The target is a saccharopine dehydrogenase related protein from Lactobacillaceae. Its site combines a patch of aromatic side chains with polar groups from both backbone and side chains, and the binder is a helical miniprotein of 75 residues. All structures and binding effects described here are computed, not measured in a laboratory.

Target sequence: MKIIILGAAGQISRQLTERLLKETTHDLTLFARNADTRLQDYAASNRVTLISGDLTDQQAVTNAIAKQDLVYLDFDRLPVVSTVISAMDTNHVKRLIIAGALSIYNEVVGEFGRWNKRMMGEISPERREMINKIENSDLDYTYMRMTWLYNQIGNTRYFTMQKGEQFRGAQVTRQAITQYVLDLIADPTRDLRASVGIAEPGTEDYPKPSFY

Starting binder sequence: MTRENLRQRVNNLIEMAYELGEAGDPEFERRVLRPLKAEARRLGLDVSPLDRSPAKTFSDRQRGLAQLYEQLKAA

Structure prediction before any mutation:
């Protein structure tokens, strides 16, 4: 399978790249600003194509998505999402996995929900528009509503919450998010056209992330 | 424990700085950076790279956060 990683220099993207190269035979396209320097360690692999570009450059993104089977987008802002959806439509590529954020439906409950609103404020109109654009597309998207991220080697534990369910869970590792993305890649029928909350088991009753 | 927690918080802010776009947002400085700097000072860390003018560029904020992160990694 041919997978393009947009925002390939991000922390989740780097973990995903490492796991895909080690555990699968998929071919990877890594797209990021200054990819030739930021991701140079991958240049020697015959399974990796590096593309330096900007996620708002419609022509560059459209050209990069050509003949890909799956798009992973490590960025959830309206101008980028608009560019990626248009590029995918042009190339007839359907599968999109987006690294996003919790708290877009008033779904985060309890003390943690109140803490999260104090930290981040209300959802902006621009962010609402971005969510609507994803949900109104004809893509087989998975929008990952990730809670507060941290790193812990060896901790890949996660659970999911579908749209309409209450969101509980104050934190999740980038390793666990990476594992969920790998699980989606391995099962092409999982969470199609879904907005999926993701958190670490055992943190459902935390009033805030343990590192705050 | 506090050093590790601060490391996780700084690491997240480095990624958020890409998405924030504007340096010197007074509400972000007051709500997020000021408490973080206070915690770092209590741990004996050098926060002077983050004490540069609030009118500083996005790059200055990124550089200051990266320097603080490097101090936290050395532990």
């Amino acid at each position: 399978m041919k997978i393009i990683i947009l925002g390939a220099a991000g922390q989740i993207s780097r973990q995903l790249t490492e796991r895909l190269l080690k555990e699968t035979t998929h071919d990877l396209t890594l797209f990021a600003r200054n990819a030739d320097t930021r991701l140079q360690d991958y240049a020697a692999s015959n399974r990796v194509t590096l593309i330096s570009g900007d996620l708002t450059d419609q022509q560059a993104v459209t050209n990069a998505i050509a003949k890909q089977d799956l798009v992973y987008l490590d960025f959830d802002r309206l101008p980028v999402v608009s560019t990626v959806i248009s590029a995918m439509d042009t190339n007839h590529v359907k599968r999109l996995i987006i690294a996003g954020a919790l708290s877009i439906y008033n779904e985060v409950v309890g003390e943690f929900g109140r803490w999260n609103k104090r930290m981040m404020g209300e959802i902006s109109p621009e962010r609402r528009e971005m969510i609507n654009k994803i949900e109104n597309s004809d893509l087989d998207y998975t929008y990952m509503r990730m809670t507060w991220l941290y790193n812990q080697i060896g901790n890949t534990r996660y659970f999911t919450m579908q749209k309409g369910e209450q969101f509980r869970g104050a934190q999740v590792t980038r390793q666990a998010i990476t594992q969920y993305v790998l699980d989606l890649i391995a099962d092409p029928t999982r969470d199609l056209r879904a907005s999926v909350g993701i958190a670490e088991p055992g943190t459902e009753d935390y009033p805030k992330p343990s590192f705050y | 424990m506090t050093r590790e927690n601060l490391r996780q918080r700084v690491n997240n802010l480095i990624e958020m700085a890409y998405e924030l776009g504007e340096a010197g947002d007074p509400e972000f400085e007051r709500r997020v950076l000021r408490p973080l700097k206070a915690e770092a000072r209590r741990l004996g860390l050098d926060v002077s790279p983050l004490d540069r003018s609030p009118a500083k560029t996005f790059s200055d904020r990124q550089r200051g956060l990266a320097q603080l992160y490097e101090q936290l990694k050395a532990a």

The starting design, which is the first lead, docks mainly through helix 1. Its Asn5, Gln8 and Arg9 lie against the patch formed by target Tyr150, Phe211 and Tyr212, while its Asn11, Asn12 and Glu15 make polar contacts around target Gln11, Leu149 and Arg174. Each variant mutates the current lead and is compared with it.

What happens when Q8K puts a lysine in helix 1?

Result: The mutation is predicted to be strongly deleterious. Binder Gln8 rests against target Tyr150 and Phe211 and hydrogen-bonds to the backbone of Asn151, whereas the lysine variant cannot be placed reliably. A charged amine is probably a poor substitute for the neutral amide here.

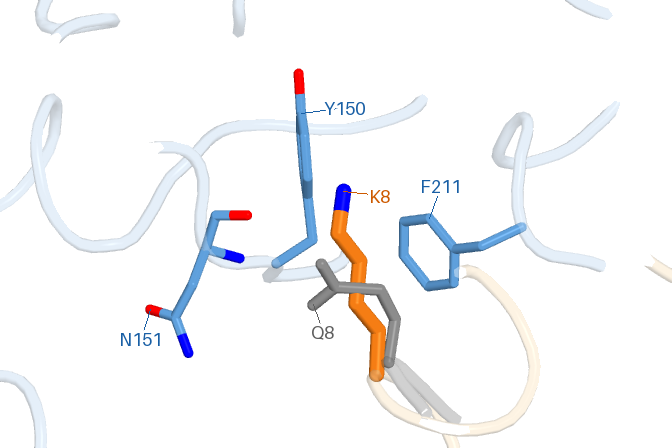
Q8K is overlaid on the lead's pose near target Tyr150, Asn151 and Phe211, with the old side chain gray, the new one orange and target residues blue. Dashes in these pictures mark polar contacts in a single prediction; the discussion ignores those that don't recur across predictions.

How does the design respond to R9N, one position along?

Result: A deleterious effect is predicted, and the lead is unchanged. Binder Arg9 lies against target Phe211 and Tyr212; with asparagine, no dependable binding mode emerges. The shorter side chain presumably cannot cover the rings as arginine's long chain and flat guanidinium group can.

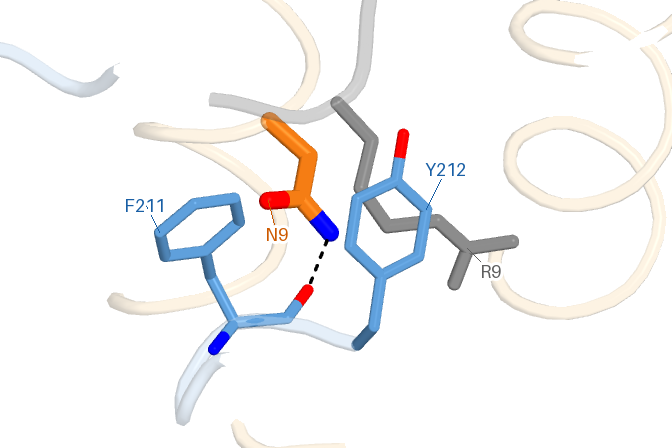
R9N is shown beside target Phe211 and Tyr212.

What does trimming a helix 1 leucine with L20A do?

Result: L20A is predicted to be beneficial, and this variant becomes the current lead. Neither side chain keeps a steady contact with the target, but the binder shifts. Its Glu22 gains packing against target Arg33 and salt bridges to Arg33 and Arg38, while its Arg31 loses a hydrogen bond to the backbone of target Met119. The benefit therefore seems indirect, perhaps arising from how the helix is seated.

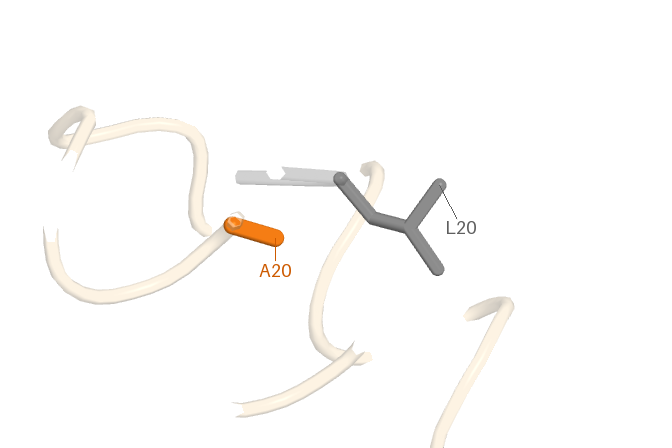
L20A is shown with no target residue near enough to draw.

What follows when F28E swaps a ring in helix 2 for an acid?

Result: The prediction is strongly beneficial, so F28E joins L20A in the lead. Binder Phe28 has no stable target contact, and Glu28 only grazes target Arg77. Elsewhere, the backbone of binder Gly21 gains a hydrogen bond to target Arg33, binder Glu22 trades its salt bridge with Arg33 for a bond to that residue's backbone, and binder Phe58 meets target Asn34. Binder Glu15 loses its salt bridge to target Arg174. A negative charge near Arg77 may help, but so light a contact does not by itself explain so large a gain.

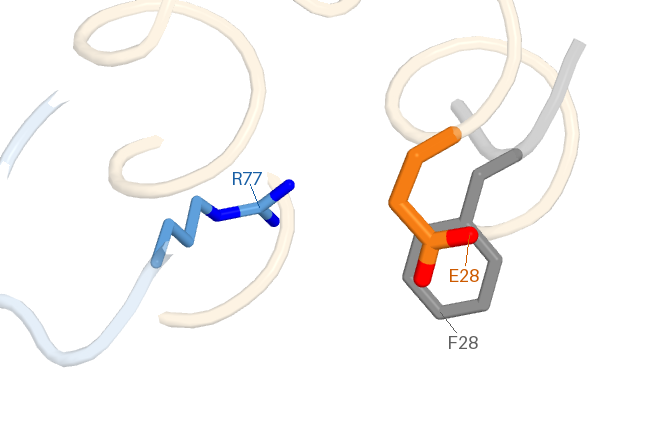
F28E is shown with target Arg77.

How does lengthening a helix 1 amide with N12Q affect the design?

Result: This change is predicted to be strongly deleterious. Binder Asn12 hydrogen-bonds to both the backbone of target Leu149 and the side chain of target Arg174, and the glutamine variant has no well-defined placement. Since the amide is retained, the likely problem is reach: an extra methylene would move it out of register with its partners.

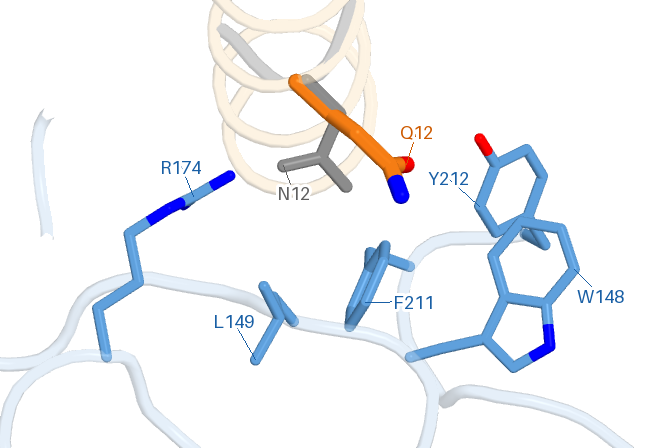
N12Q is overlaid on the lead's pose among target Trp148, Leu149, Arg174, Phe211 and Tyr212.

What is the effect of Q8M, which makes binder position 8 nonpolar?

Result: Methionine is predicted to be deleterious, so Gln8 stays. Met8 preserves the packing against target Tyr150 and Phe211 but gives up the hydrogen bond to the Asn151 backbone. Binder Glu15 and Tyr18 gain hydrogen bonds to target Gln11 and Arg38 respectively, though Glu15 also nears the like-charged target Asp74. Packing appears to be only part of what glutamine provides.

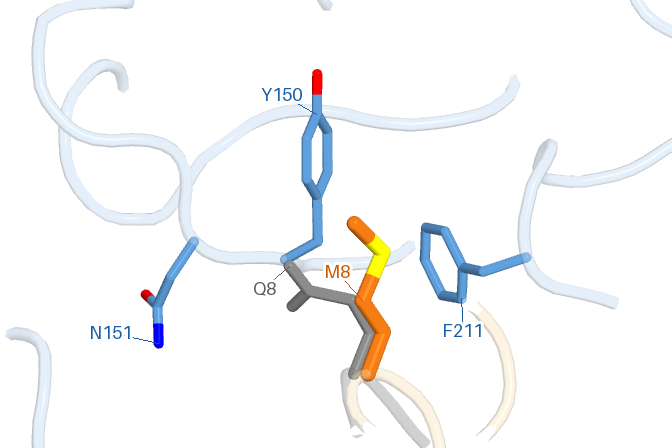
Q8M is shown with target Tyr150, Asn151 and Phe211.

What comes of enlarging a helix 3 ring with F58W?

Result: The mutation is predicted to be neutral and is not carried forward. Binder Phe58 sits against target Arg33 and Asn34, and tryptophan extends that contact to Arg38. However, hydrogen bonds from binder Glu22 to the Arg33 backbone and from binder Gln62 to Arg38 disappear. The gain and losses may cancel.

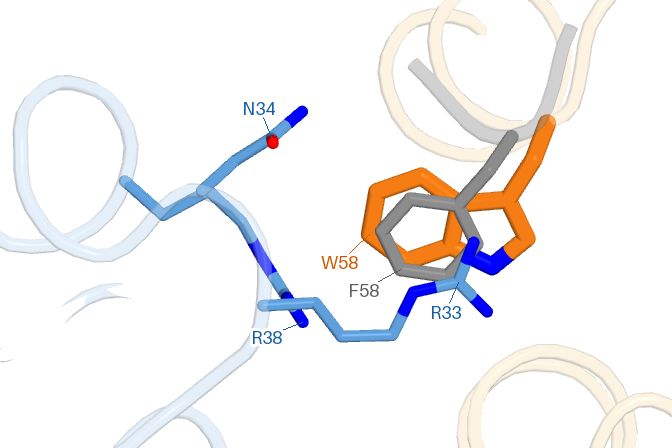
F58W is shown next to target Arg33, Asn34 and Arg38.

How does E19F, an acid replaced by a ring in helix 1, fare?

Result: A strongly deleterious effect is predicted. Binder Glu19 only brushes target Phe75 and Arg77, while Phe19 presses against target Gly10, Asp74 and Phe75. The binder moves, its Ala23 leaving target Arg77 and its Gln62 losing both packing and a hydrogen bond with target Arg38. The bulky ring seems to win local contact at the expense of the wider fit.

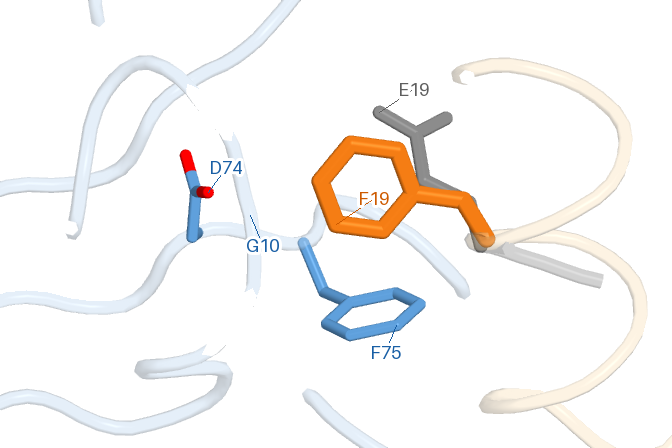
E19F is shown with target Gly10, Asp74 and Phe75.

What does M1F do at the binder's N-terminus?

Result: It is predicted to be neutral, and the lead keeps methionine. Binder Met1 touches target Tyr212, whereas Phe1 makes no lasting contact. This suggests that the terminal contact contributes little, as is common for mobile chain ends.

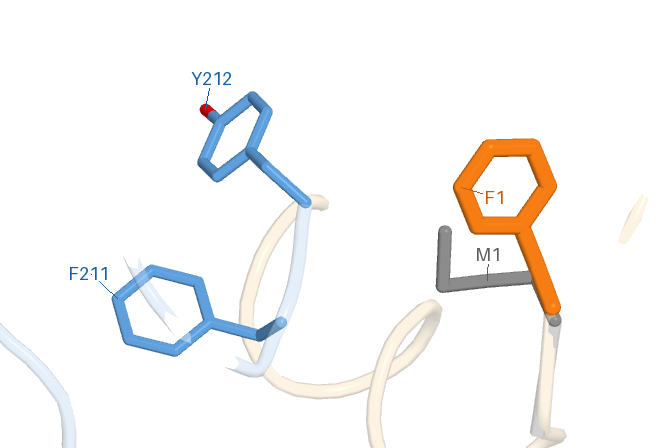
M1F is shown with target Phe211 and Tyr212.

What happens when G21A adds a methyl group to helix 1?

Result: Alanine is predicted to be beneficial, and the current lead becomes L20A/F28E/G21A. The backbone of binder Gly21 hydrogen-bonds to target Arg33, but Ala21 has no persistent target contact, and binder Gln62 also loses its hydrogen bond to target Arg38. The contacts thus do not explain the gain. One possibility is that alanine, which favors helices more than glycine does, steadies helix 1.

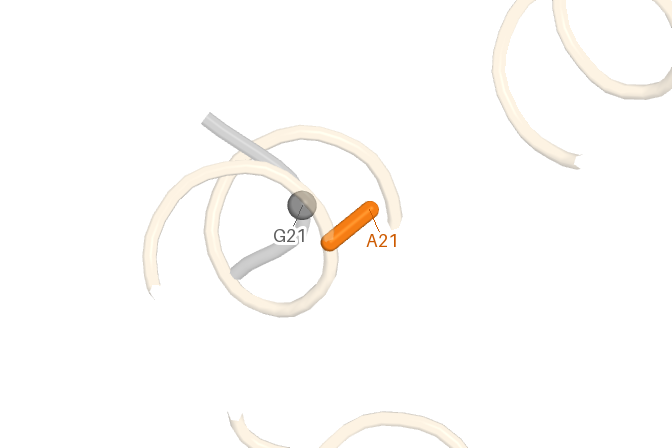
G21A is shown with no target residue close enough to include.

How does the neighboring mutation E22H change the picture?

Result: The variant is predicted to be deleterious and is set aside. Binder Glu22 forms a salt bridge with target Arg38, leans on Phe75 and bonds through its own backbone to Arg33. His22 keeps the Phe75 contact but exchanges the others for a hydrogen bond to target Asp54 and packing against Leu55. Elsewhere, binder Glu15 rearranges its contacts with target Gln11 and regains the Arg174 salt bridge, binder Ser59 bonds to target Arg33, and binder Ala23 leaves Phe75. The new contacts apparently do not make up for removing an acid beside the target's arginines.

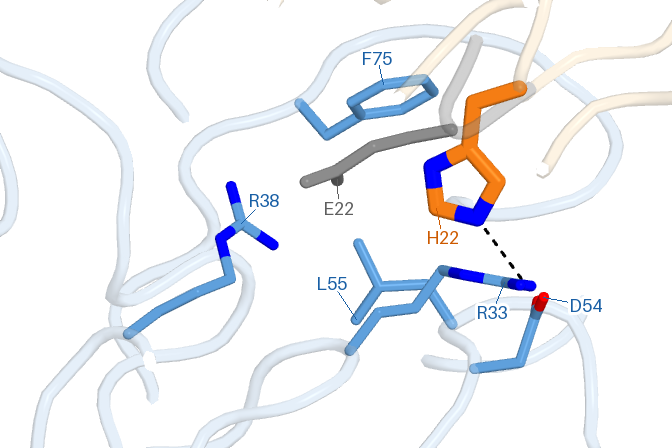
E22H is shown among target Arg33, Arg38, Asp54, Leu55 and Phe75.

What does Q8R bring to binder position 8?

Result: Arginine is predicted to be strongly deleterious. Gln8 offers packing against target Tyr150 and Phe211 and a bond to the Asn151 backbone, while the arginine variant finds no convincing docked arrangement. Taken with lysine and methionine, this suggests that the spot prefers a neutral amide and is especially unsuited to long, positive side chains.

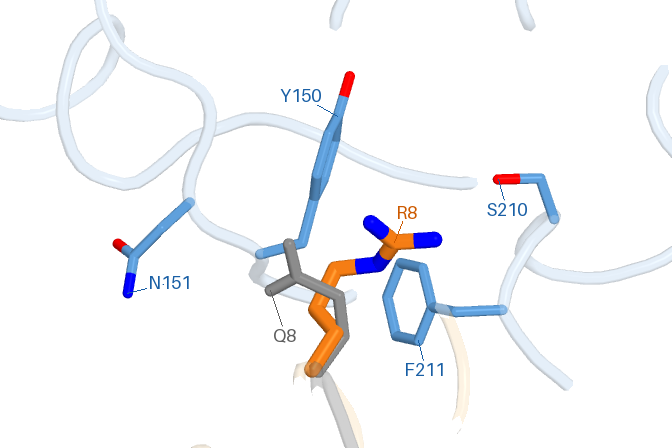
Q8R is overlaid on the lead's pose near target Tyr150, Asn151, Ser210 and Phe211.

What is the outcome of N11H, which places an imidazole in helix 1?

Result: The prediction is strongly deleterious. Binder Asn11 hydrogen-bonds to target Gln11, and His11 bonds to target Asn151 instead. The small amide may suit the local geometry better, although the change of partner alone does not clearly account for the size of the penalty.

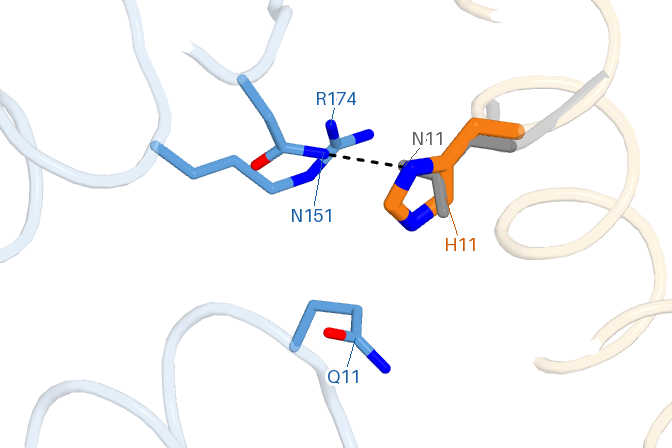
N11H is shown with target Gln11, Asn151 and Arg174.

How does F58W behave now that the lead carries G21A?

Result: It is again predicted to be neutral, and Phe58 stays. Both rings now contact target Arg33, Asn34 and Arg38. Binder Glu22 switches its salt bridge from Arg38 to Arg33, and binder Ser59 loses a hydrogen bond to Asn34. This surface seems to accept either ring without rewarding the larger one.

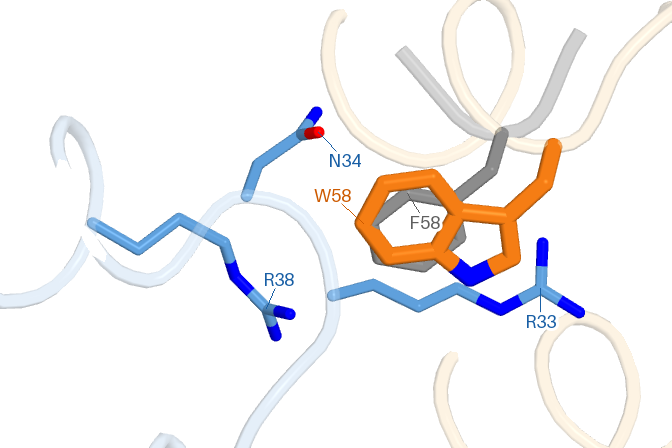
F58W is shown in the Ala21 background with target Arg33, Asn34 and Arg38.

What happens when N12G removes the side chain at binder position 12?

Result: Glycine is predicted to be strongly deleterious. It cannot reproduce the hydrogen bonds from binder Asn12 to target Arg174 and the Leu149 backbone, and the variant's position on the target is uncertain. Glycine may also loosen the helix, but the similar outcome with glutamine points to a need for asparagine's particular geometry.

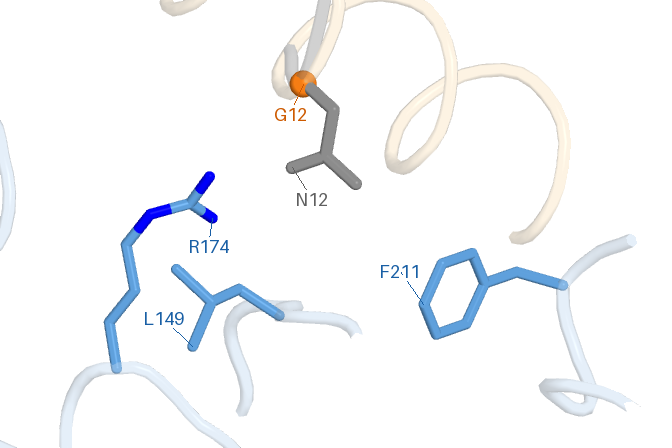
N12G is overlaid on the lead's pose near target Leu149, Arg174 and Phe211.

The best design overall is L20A/G21A/F28E, which is predicted to be far better than the start and has a confidently modelled interface.

Its sequence is: MTRENLRQRVNNLIEMAYEAAEAGDPEEERRVLRPLKAEARRLGLDVSPLDRSPAKTFSDRQRGLAQLYEQLKAA

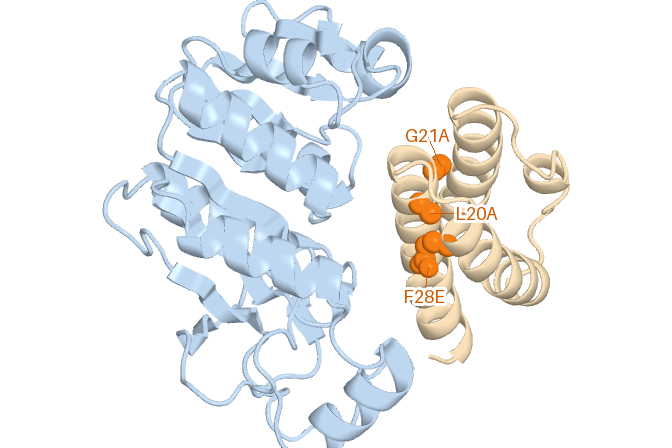
The whole complex is shown with the target pale blue, the binder pale orange and the side chains changed by L20A/G21A/F28E as orange spheres.

For this target, the predictions favor a helix 1 that presents precisely sized, neutral amides: Gln8 against target Tyr150, Phe211 and the Asn151 backbone, Asn11 toward target Gln11, and Asn12 between target Leu149 and Arg174. They also favor the long Arg9 over target Phe211 and Tyr212, and the acidic Glu22 beside target Arg33 and Arg38. Binder Asn5 and Glu15 add hydrogen bonds to the target backbone, though no variant tests them. On helix 3, position 58 takes phenylalanine or tryptophan about equally well.

Outside the main contacts, the predictions favor alanine at binder positions 20 and 21 and glutamate at 28, near target Arg77. They disfavor a positive charge or methionine at binder position 8, asparagine at 9, histidine at 11 or 22, a longer or absent side chain at 12, and a bulky ring at 19, even where the replacement makes new contacts of its own.